# A two-helix minibinder against a bacterial DUF559 protein

One arginine on a loop of the target, a bacterial DUF559 domain-containing protein, meets both helices of the starting 69-residue binder. Around it lie more basic residues, a leucine–proline pair and the end of a helix. All structures and binding outcomes here come from computational prediction, and none has been tested experimentally.

Target: MPSNNHYNKHLKHPAKRLRNEMTKAEASLWKYILSKRQVYGQQFRRQRPIDNYIVDFVCLPLKLIIEVDGITHTYEEVTENDKIRQLKLESLGFKVIRFTDEEVSTSISSVYRNIAYEVEVLMAKIQNE

Starting binder: MELTPKERARRNIRFYMKLYEVQMQYAIPEFINAVKDGDLEDAEEAFEDIIGATEYFARKVREEMEKLQ

Folding the sequences together gives this model.
């Protein structure tokens, strides 16, 4: 029986604020790719607390996290924190894929194809379990 | 050796039902916990997820079941 899937209720209110304050890129990714089961029937959650982090998008059954990195991603300190965050999430069994704000804004078809591929691979793993 | 059409349909039914089962293992606790915590927006989203998964996979399974006739 699965647990609460690492839900941290201390992050509930910050997560709700972030869902109401999504960036333009995050909103585009949600609207055009992730919402309404557009990718092989899989449903994503937005700004969902997992452990000590709030992730941009997650498909819990596939343990797939999708993050959109903002402009400040290029600062070295921010990059090191991103690495620590990713290793932590991966240790919990999640696969993390990242896109830049620019990729989402200018190359949405390529982003869709990458996400669809990852979803298909992960669905196939469930079939073989 | 290639699967016959009926064998493929049976395999696909098992696949869709497995995916549905896994999705319910996550969506049902999400709904129950949100209700318990009084998080109405989260509860509504989780309930819509349960309904949406059921509708999606029921449709996929029915399409495959028709191939068994």

Mutations always refer to the binder. Each design is built on and compared with the current lead, initially the starting sequence.

## D39N, A53I and F57Y

D39, in the binder's loop, forms salt bridges with target K12 and K16. On helix 2, A53 and F57 graze target R37 and Q42, respectively. The design ranks worse. I53 packs against target Q43 and Y57 hydrogen-bonds to Q42, but neutral N39 loses both salt bridges, a plausible cost beside two lysines.

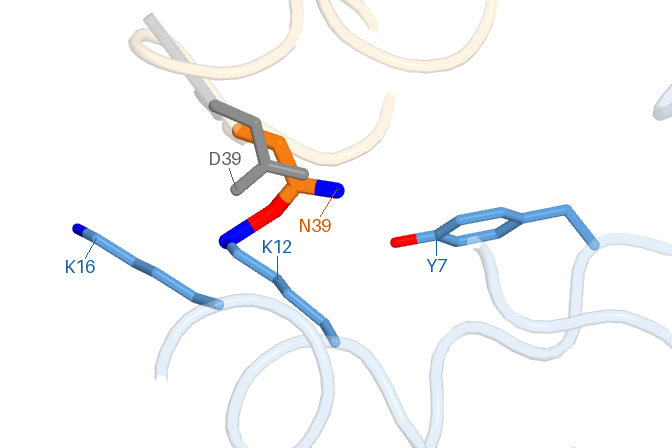
D39N near target Y7, K12 and K16, with the old side chain gray, the new one orange and target residues blue. Only one of the repeated predictions is pictured each time, with dashes for its possible hydrogen bonds; the description keeps to bonds found in a majority of the models.

## F15I and Y26L

On helix 1, F15 rests on target M123 and Q127, and Y26 on target N5, L60 and P61. This pair ranks far worse. No reliable binding arrangement emerges, so contacts cannot explain the result, though shrinking two aromatic side chains together may remove too much packing.

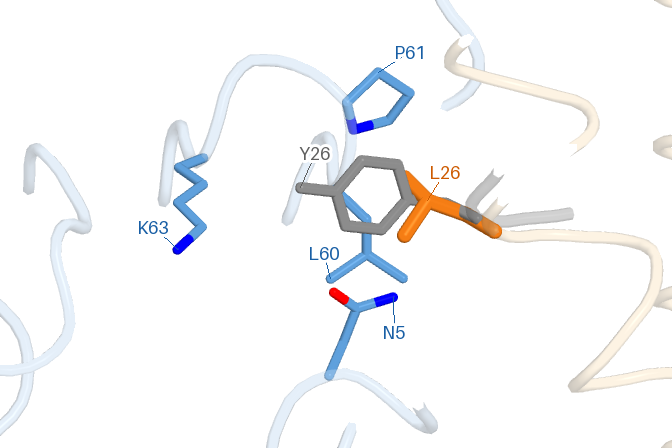
Y26L beside target N5, L60, P61 and K63.

## R11K, Q23E and F57Y

On helix 1, R11 brushes target Q127, while Q23 hydrogen-bonds to target R37 and Q42 and lies against P61. F57 skims target Q42. Predicted to bind more tightly, this design becomes the current lead. E23 forms a salt bridge with R37, while binder D49 loses its own. Y57 hydrogen-bonds to Q42, and K11 still only brushes Q127. The new charge pair may help, but no mutation is isolated.

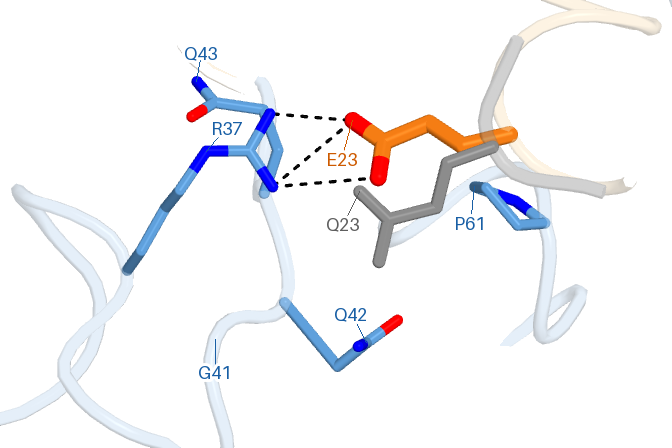
Q23E among target R37, Q42, Q43 and P61.

## K11T, F15M and E41P

K11 lies just within reach of target Q127, F15 covers M123 and Q127, and E41 on helix 2 pairs with target K16. Predicted binding is weaker. M15 keeps only Q127, and P41 has no lasting partner. Proline also lacks a backbone amide hydrogen and may disturb the helix.

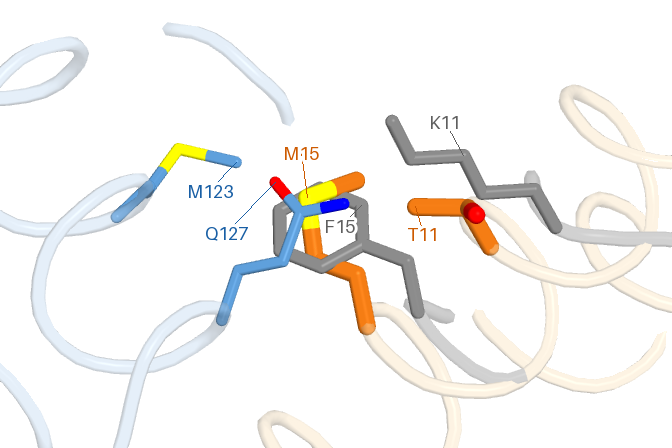
F15M and K11T near target M123 and Q127.

## F15I and K18Q

F15 leans on target M123 and Q127, and K18, a helical turn along, on target I126. The result ranks worse. I15 loses M123 and Q18 only grazes I126 and Q127, suggesting that the binder covers this target helix less well.

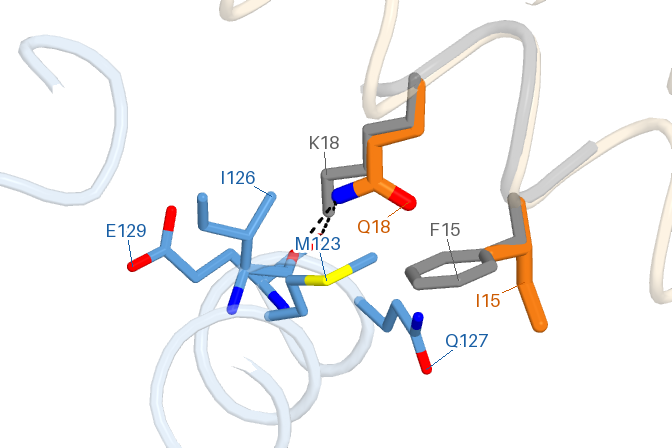
F15I and K18Q facing target M123, I126, Q127 and E129.

## K11L, Y26L and E30A

K11 is at the edge of target Q127, Y26 spans target N5, L60 and P61, and E30 on helix 1 bridges to target R45 and R48. The design is predicted to bind more weakly. L26 keeps L60 and P61, but L11 and A30 make no stable contact. Leaving two arginines without their acidic partner probably contributes.

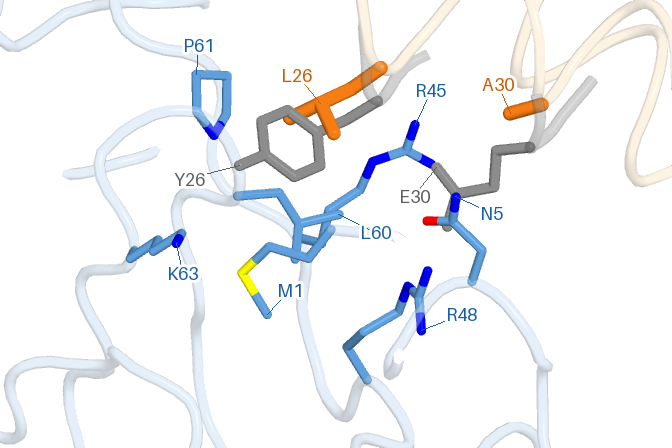
Y26L and E30A near target N5, R45, R48, L60 and P61.

## F15L and V22S

F15 contacts target M123 and Q127, while V22, also on helix 1, sits on target P61. This design ranks better and takes over as the current lead. S22 retains P61, and L15 reaches I126 as well as M123 and Q127. Binder K11 gains hydrogen bonds to target Q127 and N128, and binder N12 gains one to Q127. Leucine may let the helices settle together, although V22S could share the credit.

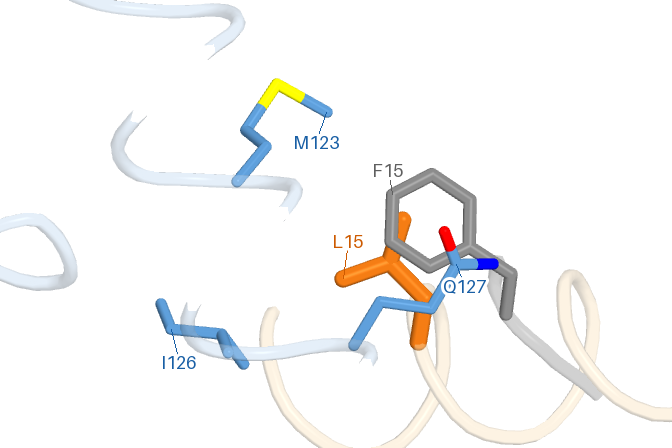
F15L against target M123, I126 and Q127.

## E23Q and Y26G

E23 pairs with target R37. Y26 packs against target N5, L60 and P61 and hydrogen-bonds to the L60 backbone. The mutations rank worse. Q23 trades the salt bridge for hydrogen bonds to R37 and Q43, and G26 scarcely meets target N4 and N5. Lost charge, lost packing and glycine's poor helix propensity could all matter.

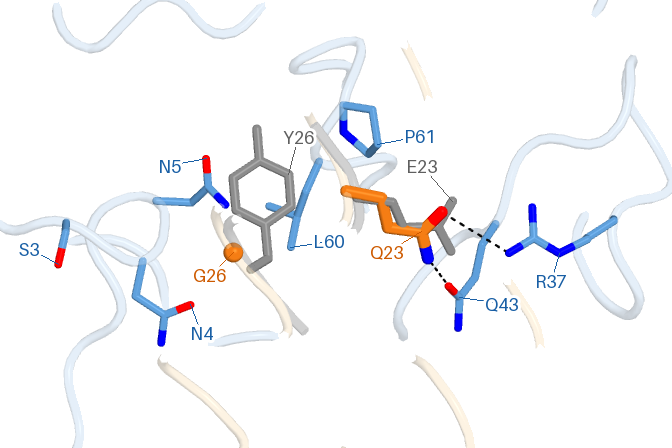
E23Q and Y26G near target N5, R37, Q43, L60 and P61.

## A27S and E30D

On helix 1, A27 grazes target R45, and E30 forms salt bridges with R45 and R48. The ranking is essentially unchanged, so the current lead stays. S27 remains marginal, while D30 keeps both bridges and hydrogen-bonds to target N4. Charge seems to matter more than length at position 30.

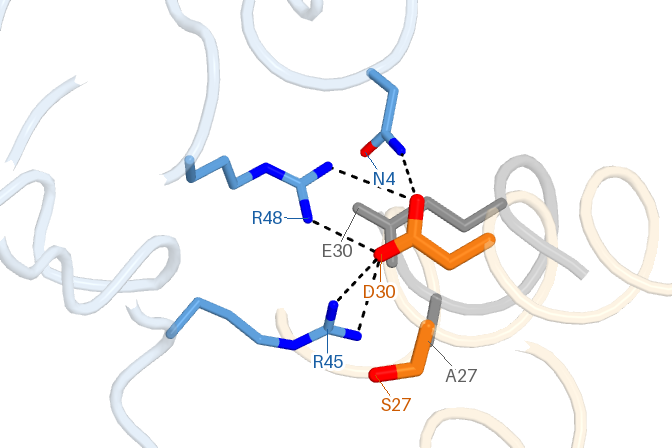
E30D and A27S beside target N4, R45 and R48.

## K11R and L15K

K11 hydrogen-bonds to target Q127 and N128, and L15 nestles against M123, I126 and Q127. Predicted binding is much weaker. R11 has no persistent contact, K15 keeps only Q127, and binder N12 and K18 lose hydrogen bonds to the same helix. A charge probably fits poorly against methionine and isoleucine.

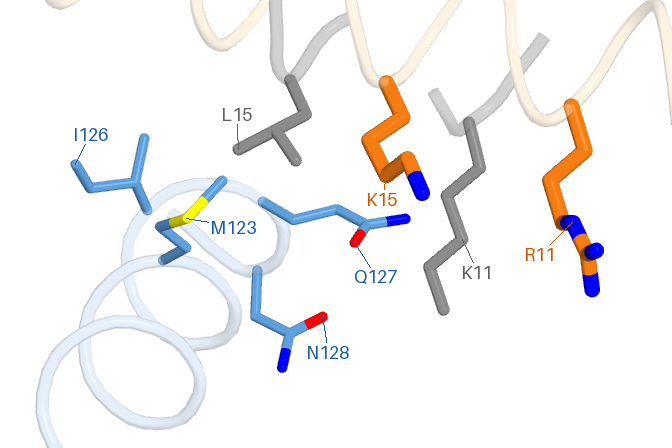
L15K and K11R near target M123, I126, Q127 and N128.

## K18F, D42Q and Y57D

K18 packs on target I126 and hydrogen-bonds to the backbones of I126 and E129. On helix 2, D42 pairs with target K12 and K16, and Y57 hydrogen-bonds to target Q42. The design ranks worse. F18 keeps the packing but cannot donate side-chain hydrogen bonds, the binder's new Q42 loses both salt bridges, and D57 finds no steady partner. Any of these polar losses could be responsible.

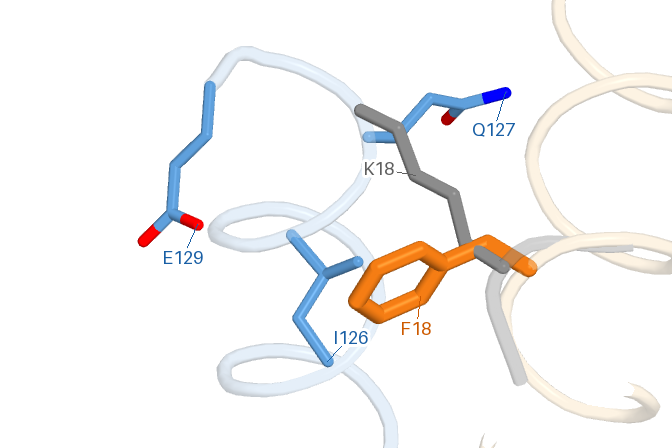
K18F beside target I126, Q127 and E129.

## S22L and Y26Q

S22 touches target P61, and Y26 lies across target N5, L60 and P61. Predicted binding stays about level, and the current lead is kept. L22 still meets P61, while Q26 retains L60 and hydrogen-bonds to target R45. That bond or the larger leucine may offset the missing ring.

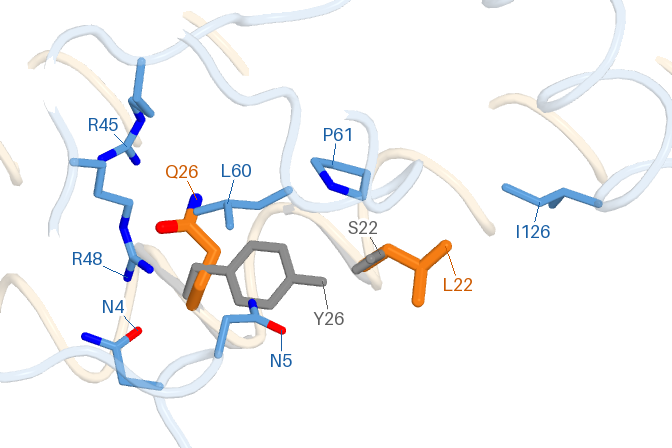
Y26Q and S22L around target N5, R45, L60 and P61.

## M24L and D49L

M24 on helix 1 has no regular target contact, and D49 on helix 2 only skirts target R37, Q43 and R45. The design is predicted to bind more tightly and becomes the current lead. L49 packs against Q43 and R45, while L24 stays out of contact. Leucine probably suits the carbon stems of these polar residues better than a loosely engaged acid, though M24L may act within the binder.

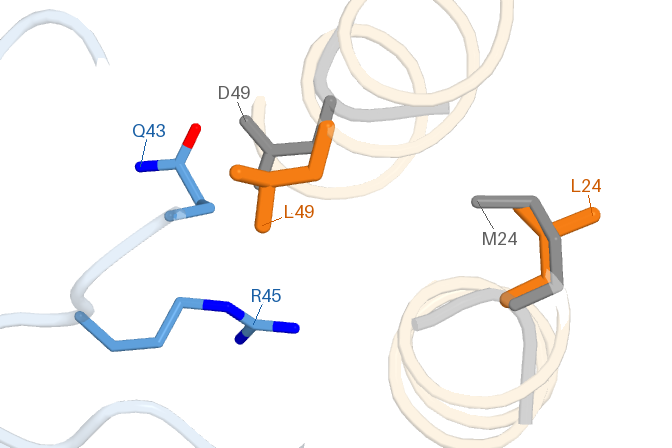
D49L and M24L, with target Q43 and R45.

## Y26E, A53T and Y56F

Y26 now rests on target L60. On helix 2, A53 brushes target R37, and Y56 packs against R37 and G41. This combination ranks far worse. Yet E26 gains a salt bridge with target R48 and a hydrogen bond to N5, T53 hydrogen-bonds to R37, and F56 keeps its packing. Binder L49 loses target Q43, but the contacts do not account for so large a drop.

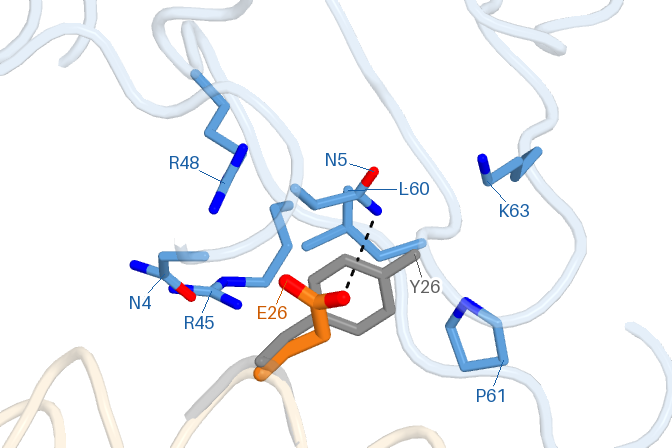
Y26E among target N5, R45, R48 and L60.

## L15H, Y26M and A53L

L15 packs against target I126 and Q127, Y26 meets L60, and A53 lies lightly against R37. The design ranks far worse. Its placement on the target is too uncertain to interpret, so the cause among these three mutations is unknown.

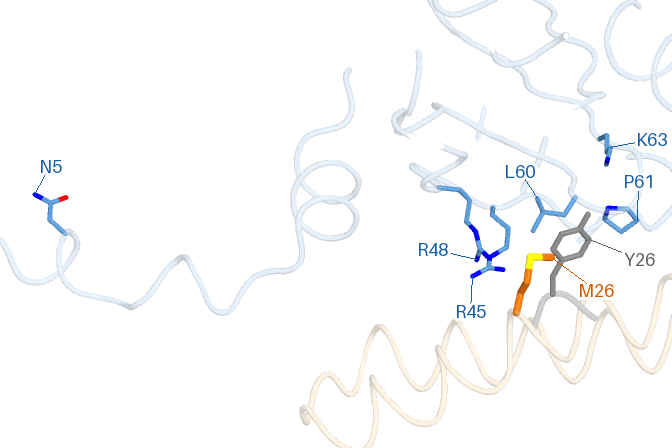
Y26M near target N5, L60, P61 and K63.

## L15A and L49Q

L15 covers target I126 and Q127, and L49 covers target Q43 and R45. Binding is predicted to be far weaker. A15 loses I126, and binder K11 and N12 let go of Q127. Q49 keeps Q43 and adds hydrogen bonds with R37 and R45, which apparently cannot make up for removing two leucines.

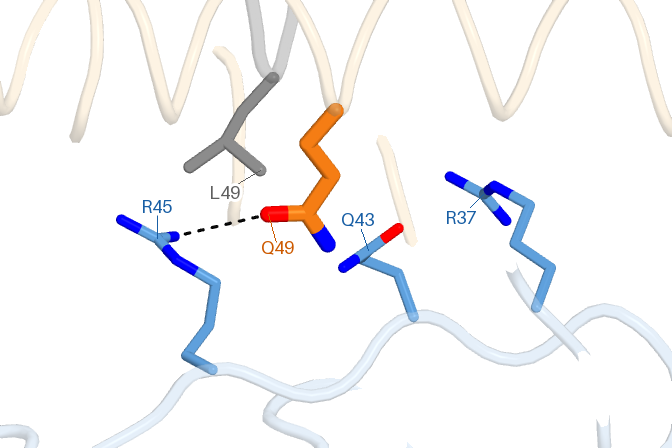
L49Q beside target R37, Q43 and R45.

## What this target wants from a binder

The best design carries R11K, F15L, V22S, Q23E, M24L, D49L and F57Y. It ranks far better than the start, and its interface is predicted with confidence.

Final binder: MELTPKERARKNIRLYMKLYESELQYAIPEFINAVKDGDLEDAEEAFELIIGATEYYARKVREEMEKLQ

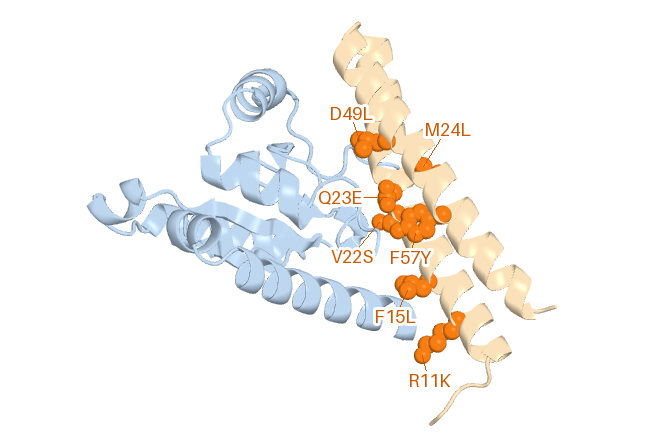
The final complex, with the target pale blue, the binder pale orange and side chains that differ from the start as orange spheres.

Because mutations came in groups, each preference is an inference. At the target's C-terminal helix, the predictions favor leucine at binder position 15, against I126 and Q127. Around it, binder K11, N12, R14 and K18 supply hydrogen bonds to the target's last few residues.

The predictions also favor acids facing the target's basic residues: E23 for R37, glutamate or aspartate at 30 for R45 and R48, and D39 and D42 for K12 and K16. On helix 2, they favor leucine at 49 against target Q43 and R45, with Y56 on target R37 and G41 and Y57 bonding to target Q42. Tyrosine at 26 suits target L60, although glutamine is tolerated alongside L22. Position 22, over target P61, accepts varied side chains.

The predictions argue against small, polar or charged residues at 15, and even isoleucine and methionine appear there only in poorer designs. The same caution applies to neutralizing the acids at 23, 30, 39 or 42, and to placing glycine or proline in the helices. Extra polar contacts alone do not ensure tighter predicted binding.